The target is a peroxiredoxin family protein from Archaea.

Target sequence: MFLFCLLQRLSMAKKMFVKFVSDPAHDRMKSIVGLACAAQAVNDGHDVSVFFAAAGVRLLDPQFLVELESQMGADSTMVHGFMDALLDGADLHCSFGSVKATLGHSEGDGALYVPDDKIAWSGPPGVVALSTASDVQLVY

Starting minibinder sequence: QPWSKMSPEEREAKKEEFRAHYYEEAEGMTSKEEVLAKLEELGKDWPTPARLFKKRVLVAAAAL

Here is the predicted structure of the unmutated complex.
Amino acid sequence: MFLFCLLQRLSMAKKMFVKFVSDPAHDRMKSIVGLACAAQAVNDGHDVSVFFAAAGVRLLDPQFLVELESQMGADSTMVHGFMDALLDGADLHCSFGSVKATLGHSEGDGALYVPDDKIAWSGPPGVVALSTASDVQLVY
Amino acid sequence: QPWSKMSPEEREAKKEEFRAHYYEEAEGMTSKEEVLAKLEELGKDWPTPARLFKKRVLVAAAAL
């Protein structure tokens, strides 16, 4: 009885793919809402994959996260809280081309908020693979 | 192969493989405590798949 009910509950989880492509320096609230919703999906027990591409890779810049969070209030920990939930519970990906073009970093530099061993450096084929494998997609 | 070097498809396959293994090991368990302890035990050999699966197990078990 217990294991059967557990397995039924585990099967209710969705495979979710969340993409961040918008520039958070231009529209901070869209990006913060996106982080909040992705973190909520993790906390709800879904199978969450996240892909940072284009200007959305600014969310991987440690200094930018400090600046973004300070705009939410003097004592806010909200943005780092969302990012840490994703770091702990989501399968993380970034565009190597976007990180190089926007942040000036390459794989192995150790410059991102997310440790190198917790993020995949990918590109368009990875985006398509995640999209076609997912039940639900969110784009910010 | 380290997790960060796996393709999205390889990562998905590895998560499915871990899930199947977890279900075999959890057979006969009757409590939230037992299923969480098993996840921690298997996480020693499957650190990333167990970490990514943990919240899903917590949520499912809390509903019981």
């Amino acid at each position: 009885m217990f294991l059967f009910c557990l397995l039924q509950r585990l099967s209710m989880a969705k495979k979710m793919f969340v993409k961040f492509v918008s520039d958070p320096a231009h529209d901070r609230m869209k990006s913060i809402v996106g982080l909040a919703c992705a973190a909520q999906a993790v906390n709800d027990g879904h199978d969450v994959s996240v892909f940072f591409a284009a200007a959305g890779v600014r969310l991987l810049d440690p200094q930018f996260l400090v600046e973004l969070e300070s705009q939410m209030g003097a004592d806010s920990t909200m943005v780092h809280g969302f990012m840490d939930a994703l770091l702990d519970g989501a399968d993380l990906h970034c565009s190597f081309g976007s990180v190089k073009a926007t942040l000036g970093h390459s794989e192995g530099d150790g410059a991102l908020y997310v440790p190198d061993d917790k993020i995949a450096w990918s590109g368009p084929p990875g985006v398509v693979a995640l999209s076609t494998a997912s039940d639900v997609q969110l784009v910010y | 192969q380290p997790w960060s070097k796996m393709s999205p498809e390889e990562r998905e396959a590895k998560k499915e493989e871990f899930r199947a293994h977890y279900y075999e090991e959890a057979e006969g368990m009757t409590s939230k405590e037992e299923v969480l302890a098993k996840l921690e035990e298997l996480g020693k050999d499957w650190p990333t798949p167990a970490r990514l699966f943990k919240k899903r197990v917590l949520v499912a078990a809390a509903a019981l």

All structures and outcomes here are model predictions, not experimental results.

## Design 1: position 60

A to N at binder position 60 is evaluated for its effect on binding, and the prediction is unfavorable. In helix 3, A60 rests against target R9 and L10. Asparagine keeps both contacts and adds hydrogen bonding to R9, so contacts alone do not explain the loss; perhaps partly burying a polar amide costs more than it returns. The starting binder remains the template, the best design so far.

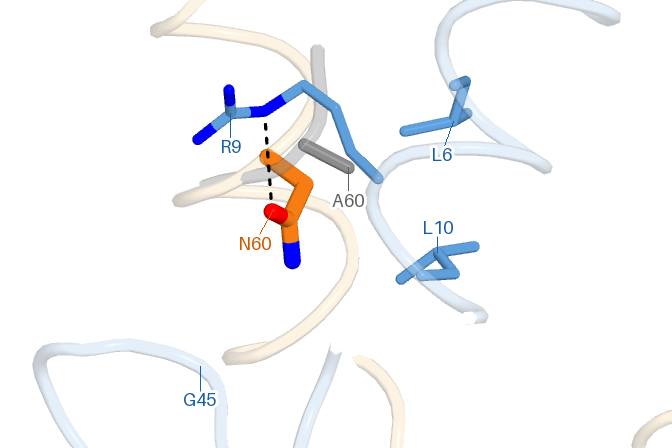
A to N at position 60, with the old side chain gray, the new one orange, and target L6, R9, L10 and G45 blue. Here and below, any dashes link polar atoms that lie close in one sampled model; only those that persist from model to model count as bonds in the text.

## Design 2: position 27

With E to L introduced at position 27, predicted affinity holds steady. Either loop residue only grazes target L3, which probably leaves leucine little surface to bury. The template stays.

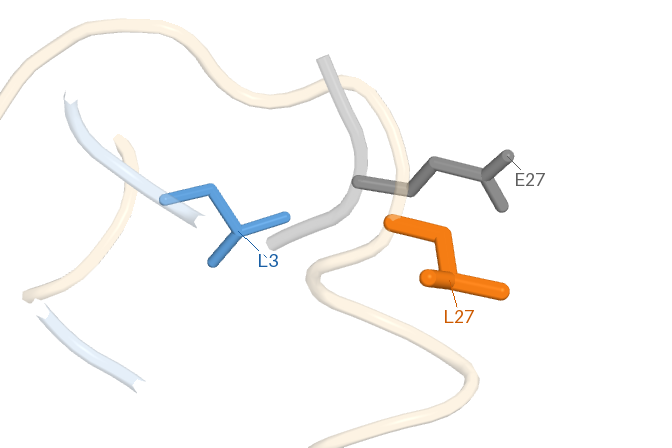
E to L at position 27, beside target L3.

## Design 3: positions 5, 16 and 57

Together, K to F at position 5, E to S at 16 and V to A at 57 push modelled binding downward. The loop residue K5 forms a salt bridge with target E107, whereas phenylalanine can only lean against it. Positions 16 and 57 have marginal contacts to begin with, making the lost charge pair a plausible but unisolated cause.

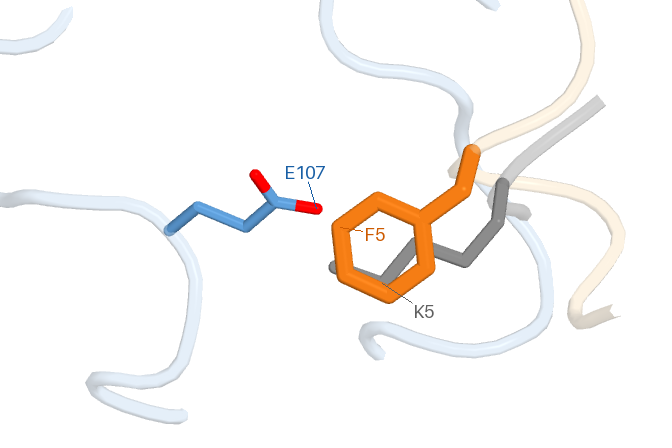
K to F at position 5, beside target E107.

## Design 4: positions 12, 31 and 55

The variant with E to D at position 12, S to E at 31 and K to E at 55 comes out far behind the template in predicted affinity. In helix 1, D12 preserves the salt bridge to target K15. Loop position 31 loses a faint contact with target F2, and position 55 in helix 3 shifts from target N43 to V42. These modest changes hardly explain the drop, though added negative charge may suit this carboxylate-rich site poorly.

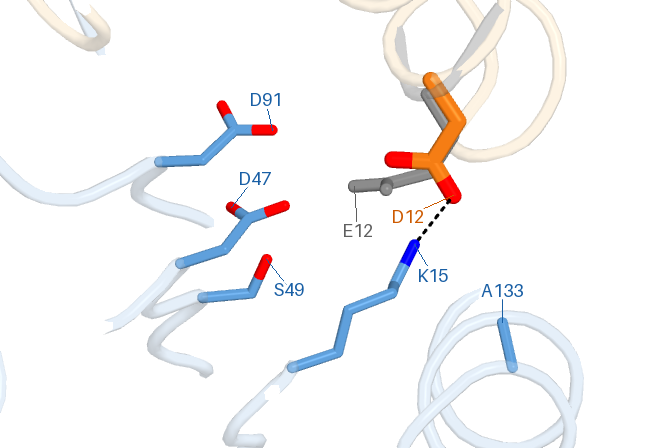
E to D at position 12, with target K15, D47 and D91.

## Design 5: position 23

Y to A at position 23 is predicted to leave binding about unchanged. The helix 1 tyrosine lies against target L7 and L10, while alanine scarcely reaches L7. The ring appears dispensable, but the template keeps it.

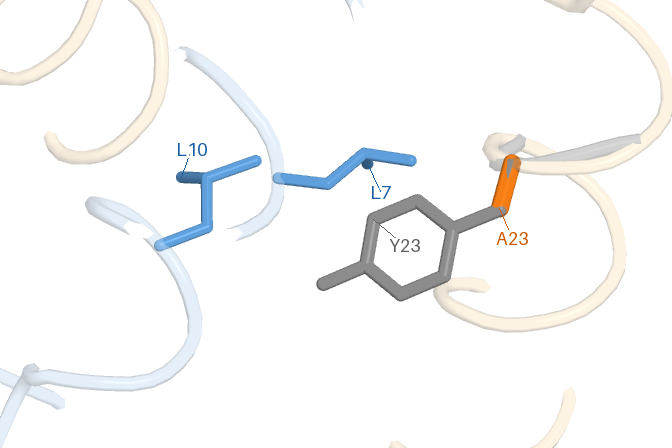
Y to A at position 23, with target L7 and L10.

## Design 6: positions 15 and 23

For K to H at position 15 with Y to N at 23, the computed verdict is unfavorable. Binder K15, in helix 1, forms salt bridges with target D47 and D91; the shorter, mostly neutral histidine offers only a hydrogen bond to D91. Binder N23 makes no lasting contact. Since removing the tyrosine ring is tolerated in design 5, the lost bridges are the likelier cause.

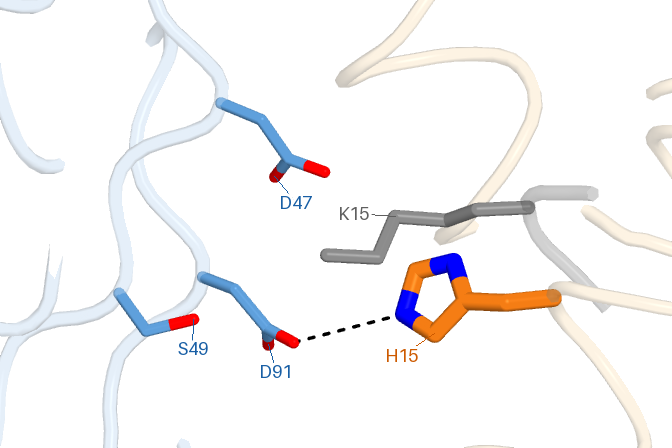
K to H at position 15, with target D47, S49 and D91.

## Design 7: position 48

With T to D introduced at position 48, predicted affinity rises. This helix 3 threonine has no stable partner, whereas aspartate forms a salt bridge with target K118. The negative charge may also ease repulsion between that lysine and binder R51. Elsewhere, binder R56 trades its hydrogen bond to the target L10 backbone for a salt bridge with target D47. This design becomes the template.

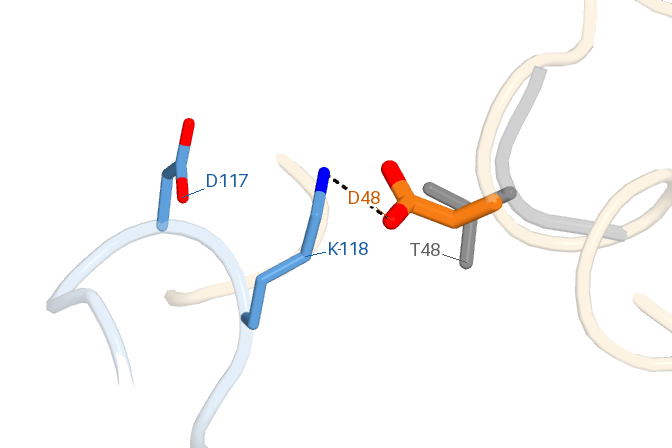
T to D at position 48, with target D117 and K118.

## Design 8: positions 29 and 55

M to A at position 29 plus K to R at 55 moves modelled binding neither up nor down. Loop position 29 still brushes target F2 and L3. Arginine retains lysine's charge and its contacts with target V42 and N43, consistent with a conservative exchange. Neither substitution is carried forward.

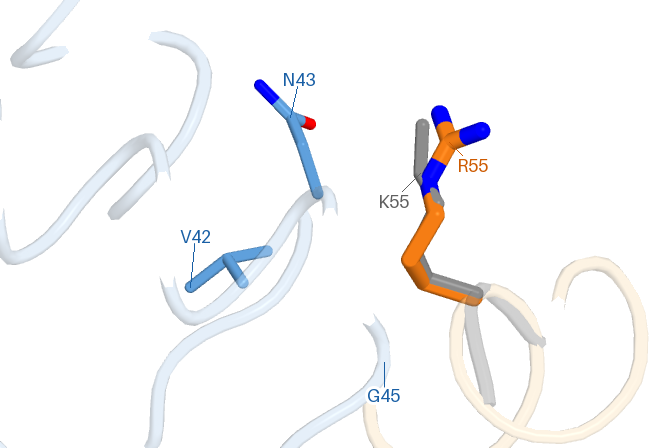
K to R at position 55, with target V42, N43 and G45.

## Design 9: positions 11, 51 and 56

Set against the template, R to A at position 11, R to Q at 51 and R to Q at 56 come out far behind in predicted affinity. In helix 1, A11 gives up a salt bridge to target D91 and a hydrogen bond to the target L92 backbone. In helix 3, Q51 loses hydrogen bonds to the backbone of target L87 and D88, and Q56 loses the bridge to target D47. The cost cannot be apportioned among the arginines.

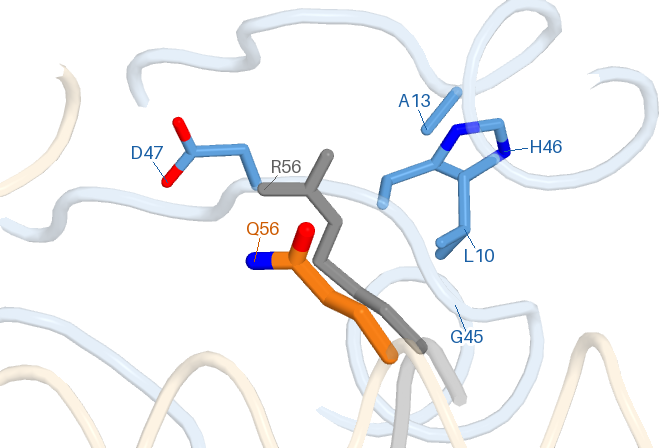
R to Q at position 56, with target G45, H46 and D47.

## Design 10: positions 52 and 55

L to P at position 52 with K to Q at 55 is predicted to weaken binding greatly. Leucine covers target G89, A90 and D91, whereas proline only skims that region and may distort helix 3. Binder Q55 lacks lysine's charge and leaves target V42 and N43 for G89. Either substitution could contribute.

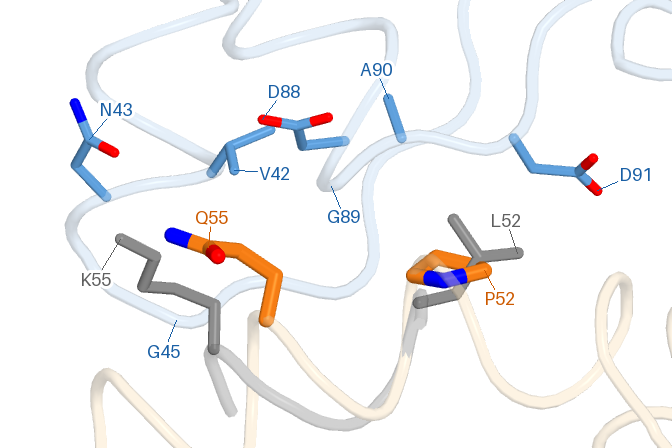
L to P at position 52 and K to Q at 55, with target V42, N43, G89, A90 and D91.

## Design 11: positions 23 and 57

Y to V at position 23 and V to A at 57 are evaluated together, and the prediction is favorable. Binder V23 maintains the contact with target L7, and position 57 in helix 3 still grazes target L6 and L10, so local contacts offer little explanation. Smaller side chains may let the binder settle differently: its K32 now meets target F2, and its V35 shifts from target L6 to L3. Both substitutions enter the template.

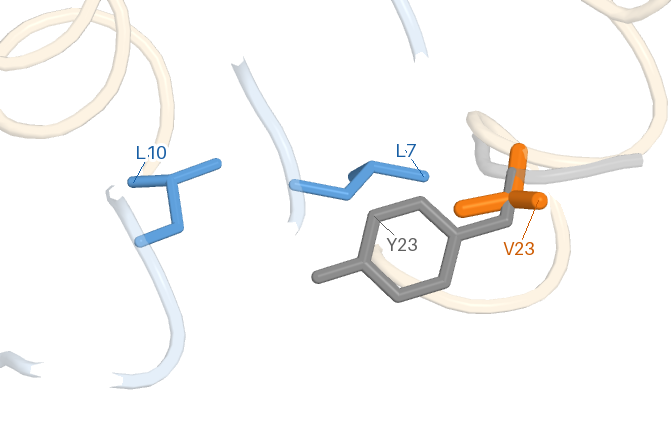
Y to V at position 23, with target L7 and L10.

## Design 12: positions 22, 26 and 61

With Y to F at position 22, A to V at 26 and A to L at 61, predicted affinity rises. In helix 3, L61 sits against target L6, which alanine hardly reaches. In helix 1, F22 and V26 touch the target's leucines only lightly. Better burial of this nonpolar target helix is a reasonable inference, though no substitution is tested alone. All three join the template.

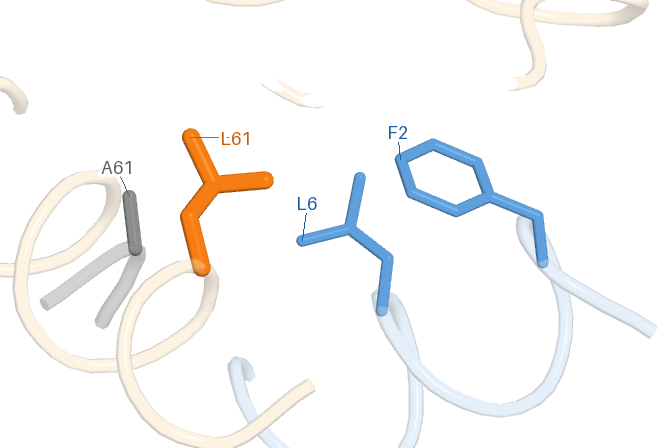
A to L at position 61, with target F2 and L6.

## Design 13: positions 3, 4 and 11

Combining W to D at position 3, S to R at 4 and R to F at 11 pushes modelled binding sharply downward. Loop position 3 loses contact with target K118. Binder F11 merely rests on target D91, while the new R4 takes over the salt bridge to D91 and the hydrogen bond to the target L92 backbone. Supplying arginine from the loop apparently cannot offset the combined losses.

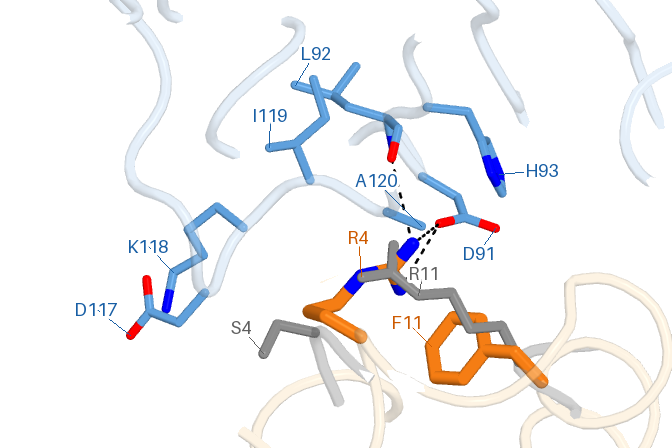
S to R at position 4 and R to F at 11, with target D91, L92, D117 and A120.

## Design 14: position 51

The variant with R to W at position 51 falls far behind the template in predicted affinity. Tryptophan lies across target L87, D88 and G89 but loses arginine's hydrogen bonds to the backbone there. This single substitution suggests that bulk cannot replace hydrogen bonding to the carbonyls at the end of this target helix.

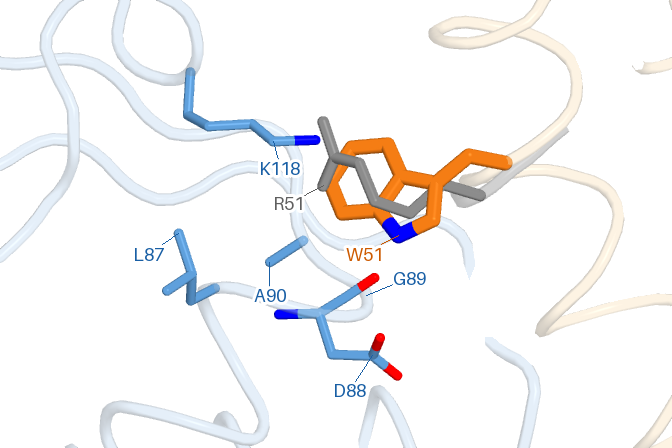
R to W at position 51, with target L87, D88, G89 and K118.

## Design 15: position 63

A to D at position 63 is predicted to leave binding about the same. Near the end of helix 3, aspartate touches target R9 less than alanine does and forms no salt bridge. New hydrogen bonds from the backbone of binder A60 and A62 to that arginine may compensate. The template stays.

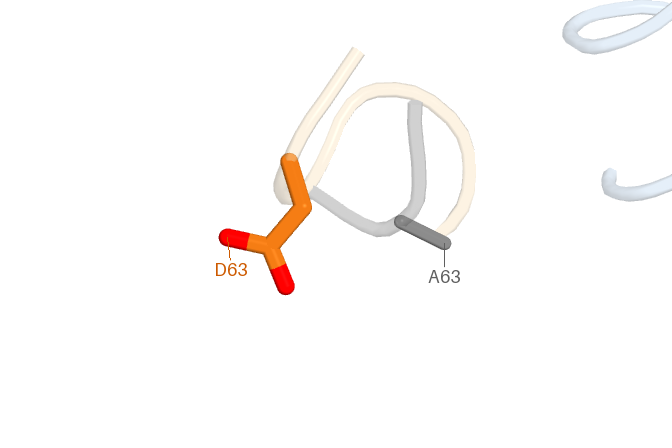
A to D at position 63, with the old binder laid onto the new pose and no target residue close enough to draw.

## Design 16: positions 51, 59 and 63

For R to E at position 51, V to H at 59 and A to W at 63, the computed verdict is strongly unfavorable. Binder E51 gains a salt bridge to target K118, but loses the hydrogen bonds to the target backbone and brings negative charge near target D88. Further along helix 3, H59 adds a hydrogen bond to the target D44 backbone, and W63 stays against target R9. Design 14 makes position 51 the leading suspect.

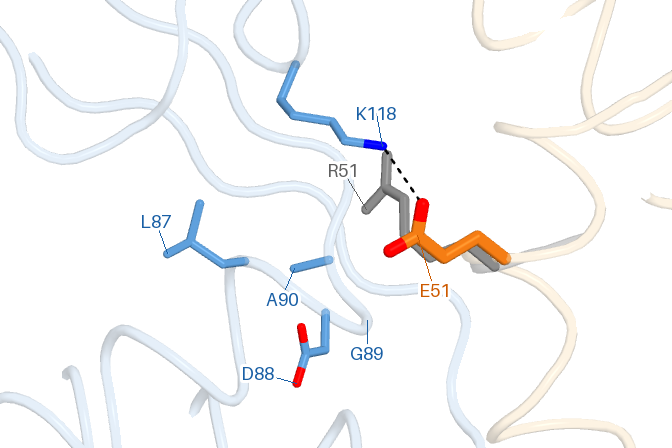
R to E at position 51, with target L87, D88 and K118.

## What the target wants

Design 12 is the best overall, with predicted binding far better than the start. It carries T to D at position 48, Y to V at 23, V to A at 57, Y to F at 22, A to V at 26 and A to L at 61.

Final sequence: QPWSKMSPEEREAKKEEFRAHFVEEVEGMTSKEEVLAKLEELGKDWPDPARLFKKRALVALAAL

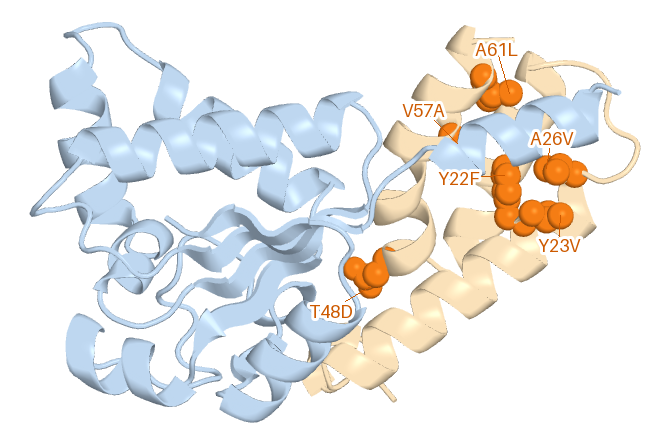
The final complex, with the target pale blue, the binder pale orange and side chains that differ from the start as orange spheres.

The predictions favor positive, hydrogen-bonding side chains facing the target's carboxylates and backbone carbonyls. The clearest case is binder R51 at target L87 and D88. Combined substitutions also support keeping binder R11 and K15 near target D91, K5 at target E107, R56 near target L10 and G45, and lysine or arginine at position 55. Aspartate is favored at position 48, although its salt bridge to target K118 does not persist in the final model.

Nonpolar residues complete the interface: binder L52 against target G89 to D91, and binder V23, V35, F53, L61 and L64 along the target helix from F2 to L10. Positions 27 and 63 tolerate the single substitutions tried. The predictions argue against asparagine in place of the small A60, tryptophan at position 51, and combinations that put proline at position 52 or strip the interface of its basic residues.